# Notebook: a nanobody against regucalcin from Cherax quadricarinatus

The surface covered here is mostly nonpolar. It has two strands, one with an exposed phenylalanine and valine, and loops that bring a proline, a tyrosine and a serine to the rim. One end is basic. The target is regucalcin from the crayfish Cherax quadricarinatus, possibly one domain of it, and the binder is a nanobody.

All structures and binding outcomes below were computed, not measured. Whether any of these designs binds in reality is unknown.

Target sequence: MPDGMTIDIDGNLWVACFFGRQVICVDPKEAKVIRKIAIPSKNVTSVCWGGKDYSTLYVTSGALMTTPEERAAYPSSGGTFAVTGLGTKGTPPVNYKVNLDKLK

Starting nanobody: QVQLQESGGGLVQPGGSLRLSCAASGSISSINEVGWYRQAPGKQREQVATITSGGSTNYADSVKGRFTISRDNAKNTVYLQMNSLKPEDTAVYYCNAERQESPFIWTLSWGQGTQVTVSS

This is the structural model for those sequences.
């Protein structure tokens, strides 16, 4: 079930950073951020792979608790972002507990 | 769907110059922001320079005074003029475009990159 994070074909995690105005890519073996994608919205809420062959990262955002000044600075808040050209892609989620044993 | 193609990379000696081009498959006048980013081996990708549709620019401190971003709407191309190049500028350079498709849908497109190597 996609939510605030998803996985790509290389086994890396893509994580929506709710207050961070970004999506990060994490190597779970090293627990290391290896890429950051700026998202021009205050609240970055979810990520999932889609599009043809799952090569587009869809990122949702919110305008929750934004001030008028923040909305002027980030007018795309609340929008959905289709991120292309990432050089990786997702797969459909497997239908069981795949995420349990990767966090060590 | 906006496709971006970078070109102009190569090998250059310290102190030299290169001009990178980012050609877009569609009109860049409709693109809200285009940026150049770079990634050196073993490092995270970093913003180098951006230019908005209105012509406003922003530069990383490490390149201010040496790099200039510009746009040519007639050619649908954004340029990065790189002067006084240093070995520290060695990286793959990527172009990125941000476009609003509708009030609630945005596209963020990345190119495949062009290698810049600054070495004696």
């Amino acid at each position: 079930m996609p939510d605030g994070m998803t996985i790509d074909i290389d086994g890396n995690l893509w994580v929506a950073c709710f207050f961070g105005r970004q999506v990060i890519c994490v190597d779970p073996k090293e627990a290391k951020v290896i890429r950051k994608i700026a998202i021009p919205s205050k609240n970055v809420t979810s990520v999932c792979w889609g599009g043809k062959d799952y090569s587009t990262l869809y990122v949702t955002s919110g305008a929750l608790m934004t001030t008028p000044e923040e909305r002027a600075a980030y007018p795309s808040s609340g929008g959905t972002f289709a991120v292309t050209g990432l050089g990786t892609k997702g797969t459909p989620p497997v239908n069981y507990k795949v995420n349990l044993d990767k966090l060590k | 769907q906006v496709q971006l193609q970078e070109s102009g990379g190569g090998l250059v000696q310290p102190g030299g110059s290169l001009r990178l081009s980012c050609a877009a498959s569609g009109s860049i006048s409709s693109i809200n922001e285009v940026g150049w980013y770079r990634q050196a081996p073993g490092k995270q990708r970093e913003q180098v320079a951006t230019i908005t549709s209105g012509g406003s620019t922003n530069y990383a401190d490490s390149v201010k005074g040496r790099f200039t971003i510009s746009r040519d709407n007639a050619k649908n191309t954004v340029y990065l003029q790189m002067n006084s190049l240093k070995p520290e500028d060695t990286a793959v350079y990527y172009c990125n475009a941000e476009r609003q498709e509708s009030p609630f849908i945005w596209t963020l497109s990345w190119g495949q990159g062009t290698q810049v190597t600054v070495s004696s």

Numbering runs sequentially along each chain. In the starting model, CDR3 of the binder did most of the work. Its F104, W106 and L108 paired backbone to backbone with the target strand T80 to T84. The W106 side chain lay against target S76 and F81, the L108 side chain covered F81 and V83, and I105 rested on T80. S109 hydrogen-bonded to T84, and framework W110 sat against G85. Framework Q44 reached the backbone of V33, while R45 stood close to R35, a like charge. This design was the first template.

## 1. S109->Q

This mutant carried one edit, at the end of CDR3. It ranked worse, and the template stayed. S109 had hydrogen-bonded to target T84; the model gave Q109 no reliable placement. Glutamine is also polar, so its greater length was the likelier problem.

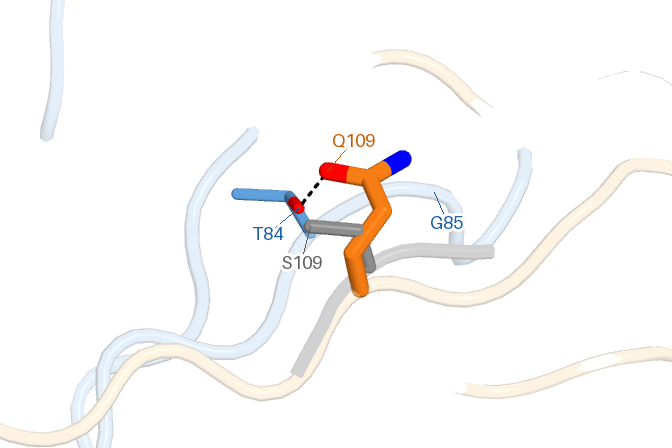
S109->Q beside target T84 and G85, with the old side chain in gray, the new one in orange and the target's residues in blue. These views use one predicted model apiece and draw its polar contacts as dashes; the text goes by what most predictions agree on, which may be fewer bonds.

## 2. I105->Q, L108->A

Both edits fell in CDR3. The pair ranked lower than the template, which was kept. I105 had rested on target T80, and L108 had covered F81 and V83 while its backbone paired with A82 and T84. Neither new residue was placed with confidence. Both edits removed nonpolar surface, which probably hurt, though the pair cannot show which mattered more.

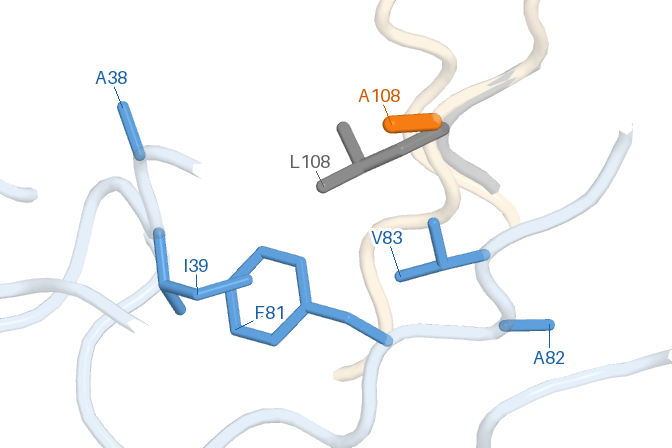
L108->A, laid onto the template's pose, with target A38, I39, F81, A82 and V83.

## 3. F104->Y, L108->Y

Two CDR3 residues became tyrosine. The mutant ranked worse, so the template was unchanged. F104 had met the target through a backbone pairing with T80, while L108 used its side chain as well, against F81 and V83. Neither tyrosine had a dependable position. At 108, tyrosine is bulkier than leucine and carries a polar hydroxyl, a plausible misfit, but the edits were not separated.

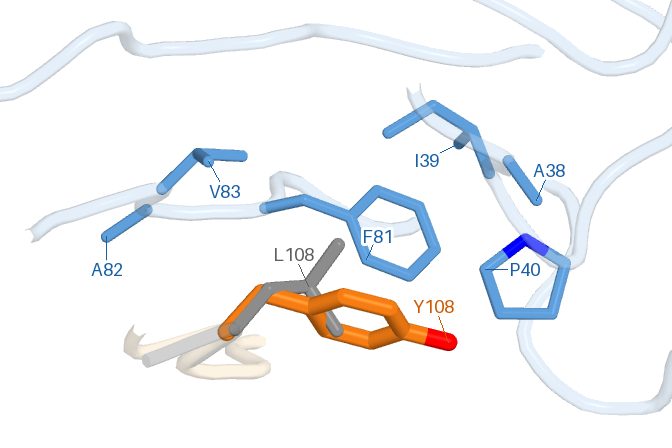
L108->Y with target A38, I39, P40, F81, A82 and V83.

## 4. L108->S, S109->G

These edits were neighbors at the end of CDR3. Their mutant ranked lower, and the template stood. L108 had supplied nonpolar cover for target F81 and V83, and S109 a hydrogen bond to T84. The model could not settle either replacement. Serine is small and polar, and glycine has no side chain, so both contacts were probably weakened; their shares are unknown.

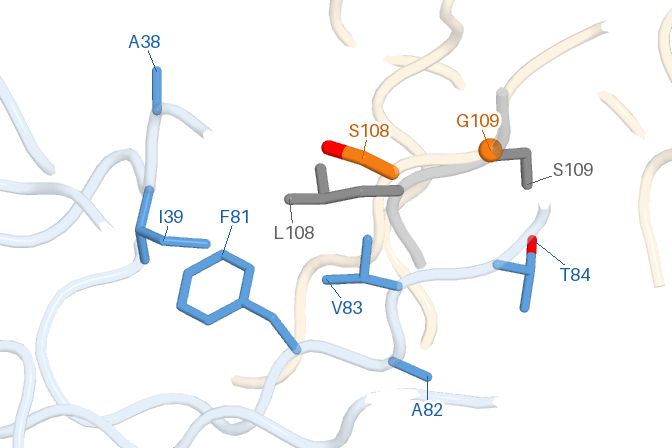
L108->S and S109->G, laid onto the template's pose, with target A38, I39, F81, A82, V83 and T84.

## 5. E98->M, F104->N, W106->L

Three CDR3 positions changed at once. The result ranked worse, and the template was retained. E98 had made only slight contact with target P40 and F81. F104 paired with the backbone of T80, and W106 lay on S76 and F81 while pairing with T80 and A82. None of the new residues was modelled with confidence. Leucine offers less surface than tryptophan and no aromatic ring, a possible reason, but three edits together leave the cause open.

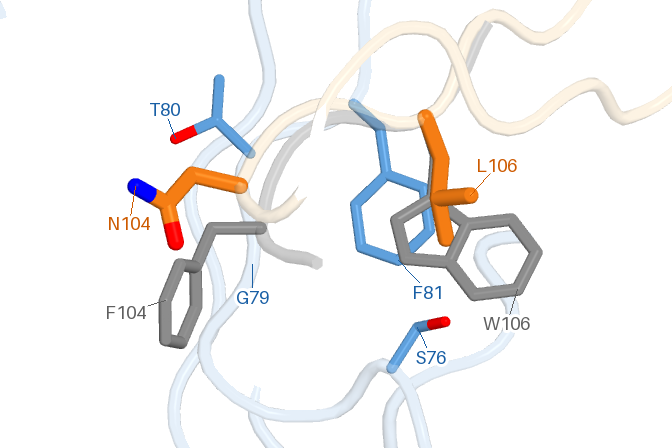
W106->L and F104->N with target S76, G79, T80 and F81.

## 6. F104->M, L108->K, S109->P

This mutant changed three CDR3 residues. It ranked lower than the template, which was carried on. The old residues had given a backbone pairing with target T80, nonpolar cover over F81 and V83, and a hydrogen bond to T84. All three replacements lacked a trustworthy position. A charged lysine suits a nonpolar patch poorly, which may have contributed.

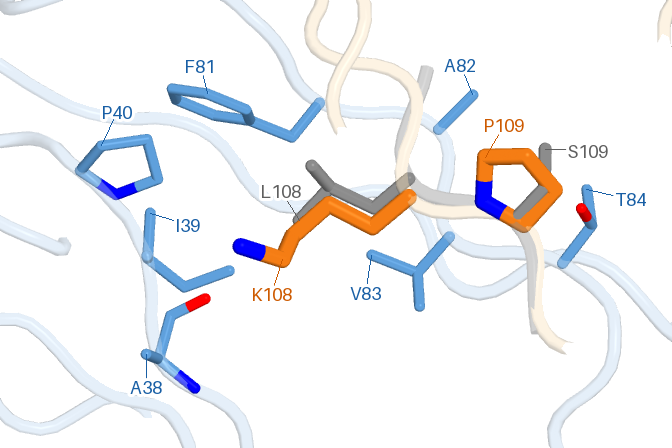
L108->K and S109->P, laid onto the template's pose, with target A38, I39, P40, F81, A82, V83 and T84.

## 7. F104->I, L108->H, S109->W

The same three CDR3 positions took different residues. Again the mutant ranked worse, leaving the template in place. The contacts at stake were those with target T80, with F81 and V83, and with T84, and no new residue was confidently placed against them. Tryptophan is far larger than serine, so crowding near T84 is one possible reason. Nothing here isolates it from the other two edits.

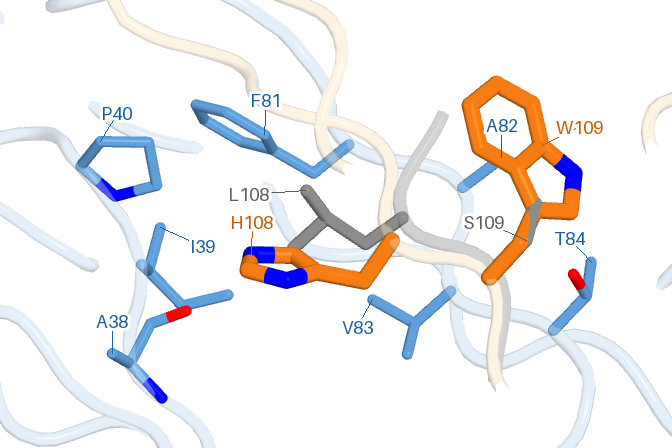
L108->H and S109->W, laid onto the template's pose, with target A38, I39, P40, F81, A82, V83 and T84.

## 8. T52->E, E98->F

One edit was in CDR2, the other in CDR3. This mutant ranked far better and became the new template. E98 had only grazed target P40 and F81; F98 pressed against both. Residue 52 had no steady contact before or after. L108 lost its side-chain contact with F81, yet the ranking rose. An aromatic side chain probably suits this nonpolar spot better than a charged one, though the share owed to T52->E was not tested.

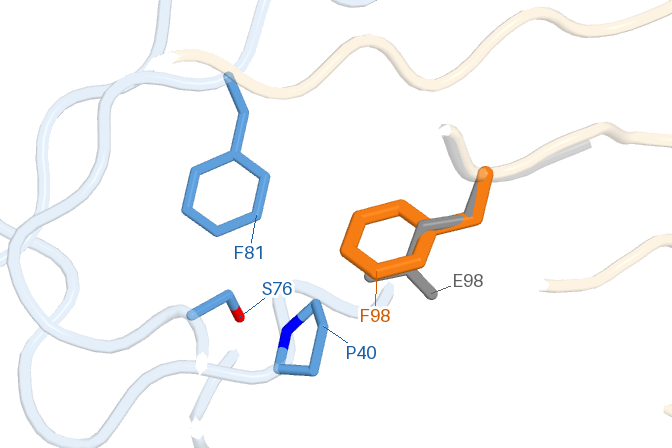
E98->F with target P40, S76 and F81.

## 9. F98->P

A single edit replaced the new CDR3 phenylalanine. The mutant ranked far worse, so the template kept F98. That side chain had rested on target P40 and F81, and P98 had no reliable placement. Proline is nonpolar too, but smaller and not aromatic, so it probably could not fill the same space. With only one edit made, the predicted loss belongs to this position.

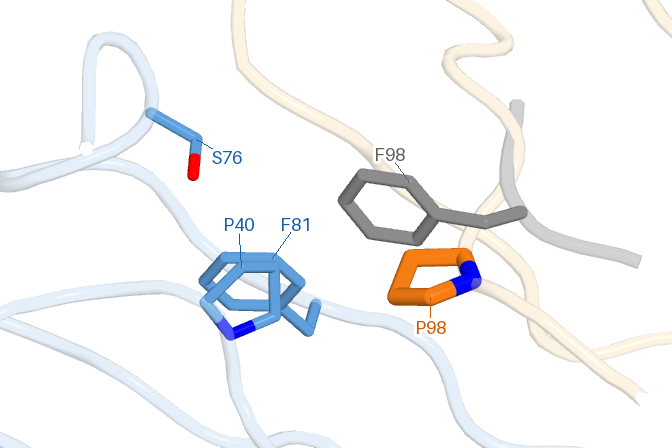
F98->P with target P40, S76 and F81.

## 10. S109->F

This was another single edit at the end of CDR3. It ranked far lower, and S109 stayed in the template. The serine had hydrogen-bonded to target T84, while F109 could not be placed with confidence. Phenylalanine is large and its side chain cannot hydrogen-bond as serine's can, which fits the predicted loss.

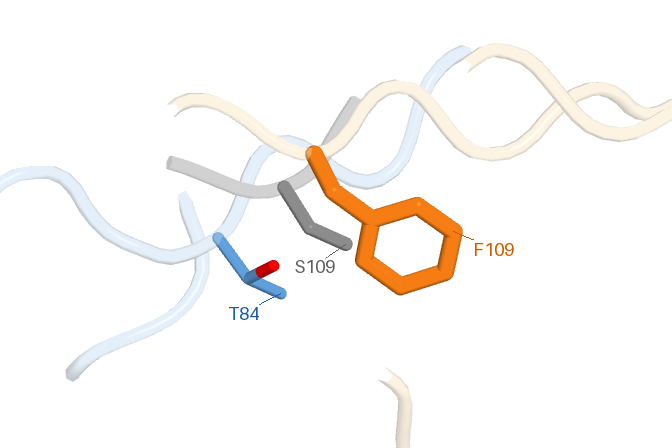
S109->F with target T84.

## 11. N32->T, F104->Y, W106->Y

One CDR1 edit joined two in CDR3. The mutant ranked better and became the template. T32 now touched target P75, where N32 had made no steady contact. Y104 kept the backbone pairing with T80. Y106 kept its pairing with T80 and A82 and its contacts with S76 and F81, and added G79. The smaller tyrosine may fit this strip more closely than tryptophan, but the gain cannot be divided among the edits.

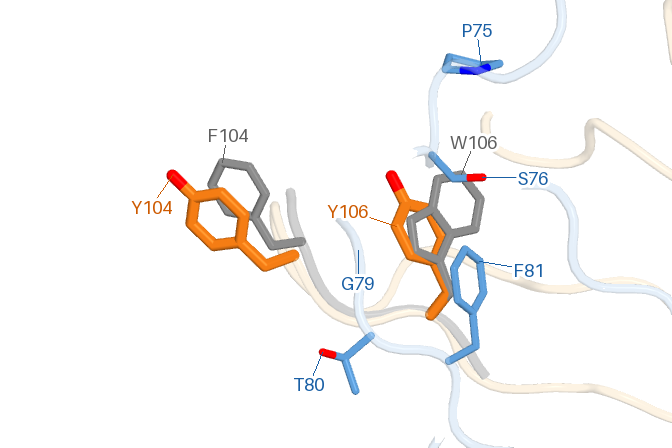
W106->Y and F104->Y with target P75, S76, G79, T80 and F81.

## 12. E52->T, F98->E, Y106->W

All three edits restored residues of the starting nanobody. The mutant ranked far worse, and the template was unchanged. In that template, E52 formed a salt bridge with target R21 and met Y74, F98 covered I39, P40, F81 and V83, and Y106 lay on S76, G79 and F81. None of the restored residues was placed reliably. Putting a charge back at 98 was a likely cause, given what F98->P had shown alone.

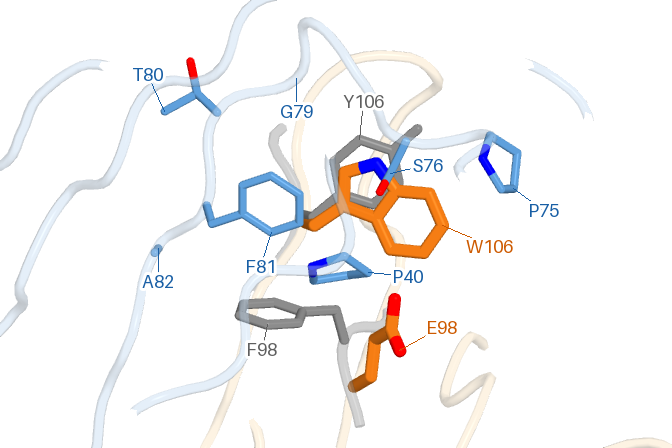
Y106->W and F98->E with target P40, P75, S76, G79, T80, F81 and A82.

## 13. E52->V

Only CDR2 residue 52 changed. The mutant ranked better and became the template. V52 gave up the salt bridge with target R21 and the hydrogen bond to Y74, but still rested on Y74. Elsewhere, binder T32 gained contact with P40 and Y74, and T107 with A82. Nonpolar valine may simply sit more easily against the tyrosine ring than a charged residue, enough to outweigh the lost polar contacts.

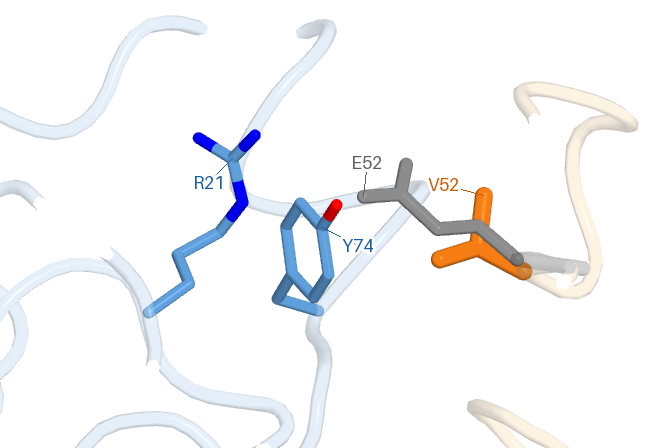
E52->V with target R21 and Y74.

## 14. F98->N, Y106->D, L108->R

Three CDR3 side chains became polar or charged. The mutant ranked far lower, and the template held. F98 had covered target I39, P40, F81 and V83; Y106 had lain on S76, G79 and F81; L108 had touched V83 and hydrogen-bonded with A82 and T84. No replacement had a confident position. Polar and charged groups probably match this nonpolar surface badly, whichever edit cost most.

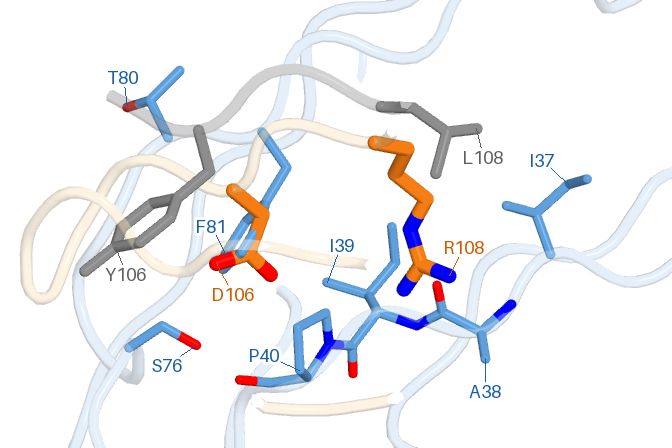
Y106->D and L108->R, laid onto the template's pose, with target I37, A38, I39, P40, S76, T80 and F81.

## 15. Y104->H, Y106->W, T107->D

These edits ran through the middle of CDR3. Together they ranked far worse, so the template was kept. Y104 and Y106 had paired with the target strand at T80 and A82, and T107 had touched A82. The new residues could not be placed with confidence. W106 had served in earlier templates, so the charge of D107 beside nonpolar A82 is a likelier culprit, though unproven.

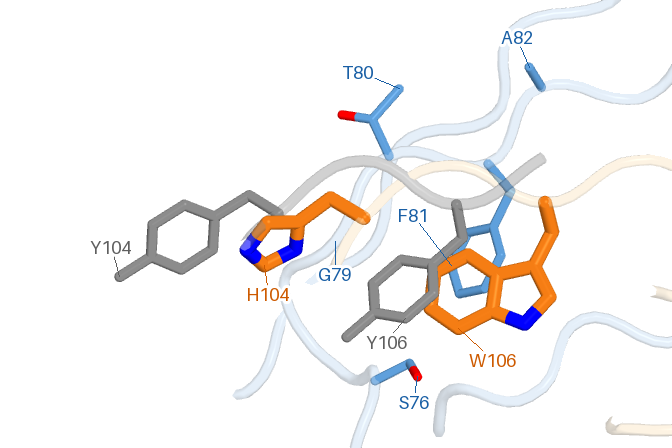
Y106->W and Y104->H with target S76, G79, T80, F81 and A82.

## 16. E33->G, F98->I, L108->I

One CDR1 edit came with two in CDR3. The mutant ranked far lower, and the template stayed. E33 had made only light contact with target A38, I39 and P40, whereas F98 and L108 were major nonpolar contacts. None of the new residues had a reliable position. Isoleucine is smaller than phenylalanine and lacks its ring, which may have cost cover at 98. For L108->I, a swap of similar size and polarity, the contacts offer no clear explanation.

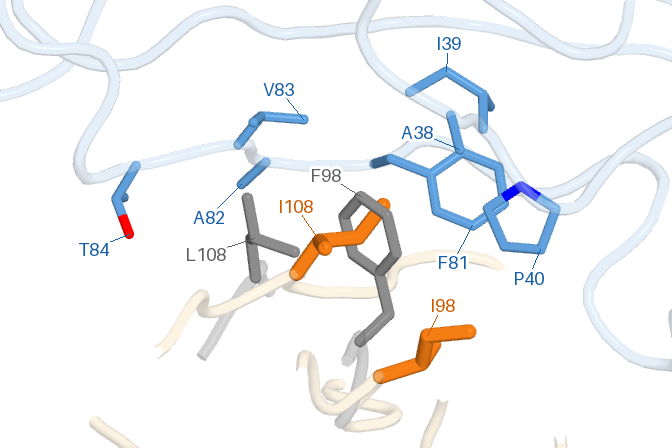
L108->I and F98->I with target A38, I39, P40, F81, A82, V83 and T84.

## 17. E33->W, Y104->L, L108->F

This mutant changed one CDR1 and two CDR3 residues. It ranked far worse, and the template was not replaced. Here the new residues were placed. L104 kept the backbone pairing with target T80, and F108 kept its pairing with A82 and contact with V83, but lost the backbone hydrogen bond to T84. W33 found no steady contact, and T32 lost Y74 and P75. The bulk of W33 may have disturbed neighboring T32, but these losses seem modest for so large a drop.

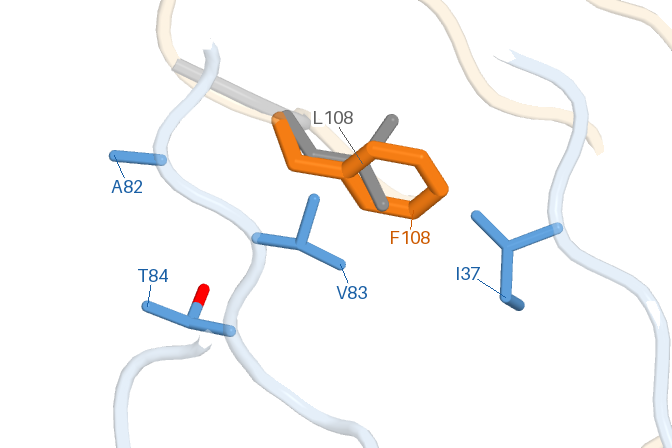
L108->F with target I37, A82, V83 and T84.

## The best design and its lessons

The E52->V mutant remained the best, and was predicted to rank far better than the start. It differs from the starting nanobody by N32->T, T52->V, E98->F, F104->Y and W106->Y.

Final nanobody: QVQLQESGGGLVQPGGSLRLSCAASGSISSITEVGWYRQAPGKQREQVATIVSGGSTNYADSVKGRFTISRDNAKNTVYLQMNSLKPEDTAVYYCNAFRQESPYIYTLSWGQGTQVTVSS

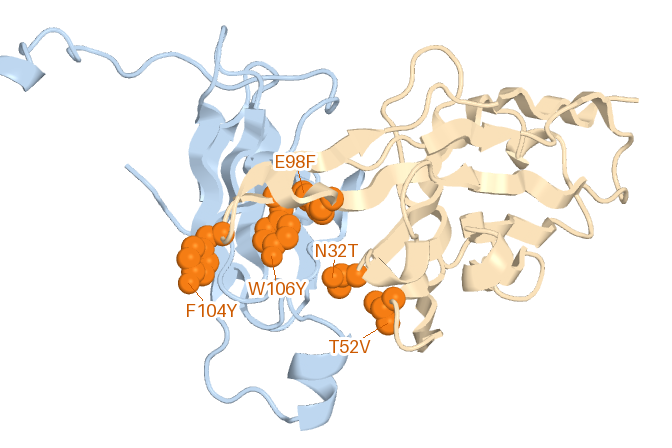
The whole final complex, with the target in pale blue, the binder in pale orange and the side chains that differ from the start as orange spheres.

The predictions favor a binder whose CDR3 pairs with target strand T80 to T84 and covers the nonpolar surface beside it. Position 98 carries the clearest lesson: it wants phenylalanine, over I39, P40, F81 and V83. Proline failed there alone; glutamate, asparagine and isoleucine failed in company.

Position 106 favors an aromatic residue over S76, G79 and F81. Tyrosine came in with a gain, tryptophan served earlier templates, and leucine and aspartate appeared only in losing groups. Position 104 works mainly through its backbone, and tyrosine is accepted there. Leucine is the safest choice at 108, since every replacement accompanied a lower rank, though none was tested alone.

Position 109 is best left as small, polar serine: glutamine and phenylalanine each failed alone, even though the final model shows no steady contact for it. At the rim, valine at 52 suits Y74 better than glutamate did, and threonine at 32 can touch P40, Y74 and P75, though its own contribution was never isolated.

The framework helps at the basic end, where Q44 hydrogen-bonds to R35 and Y37 rests on I37. What to avoid is charge set against the nonpolar center, bulk at 109, and the loss of the aromatic ring at 98.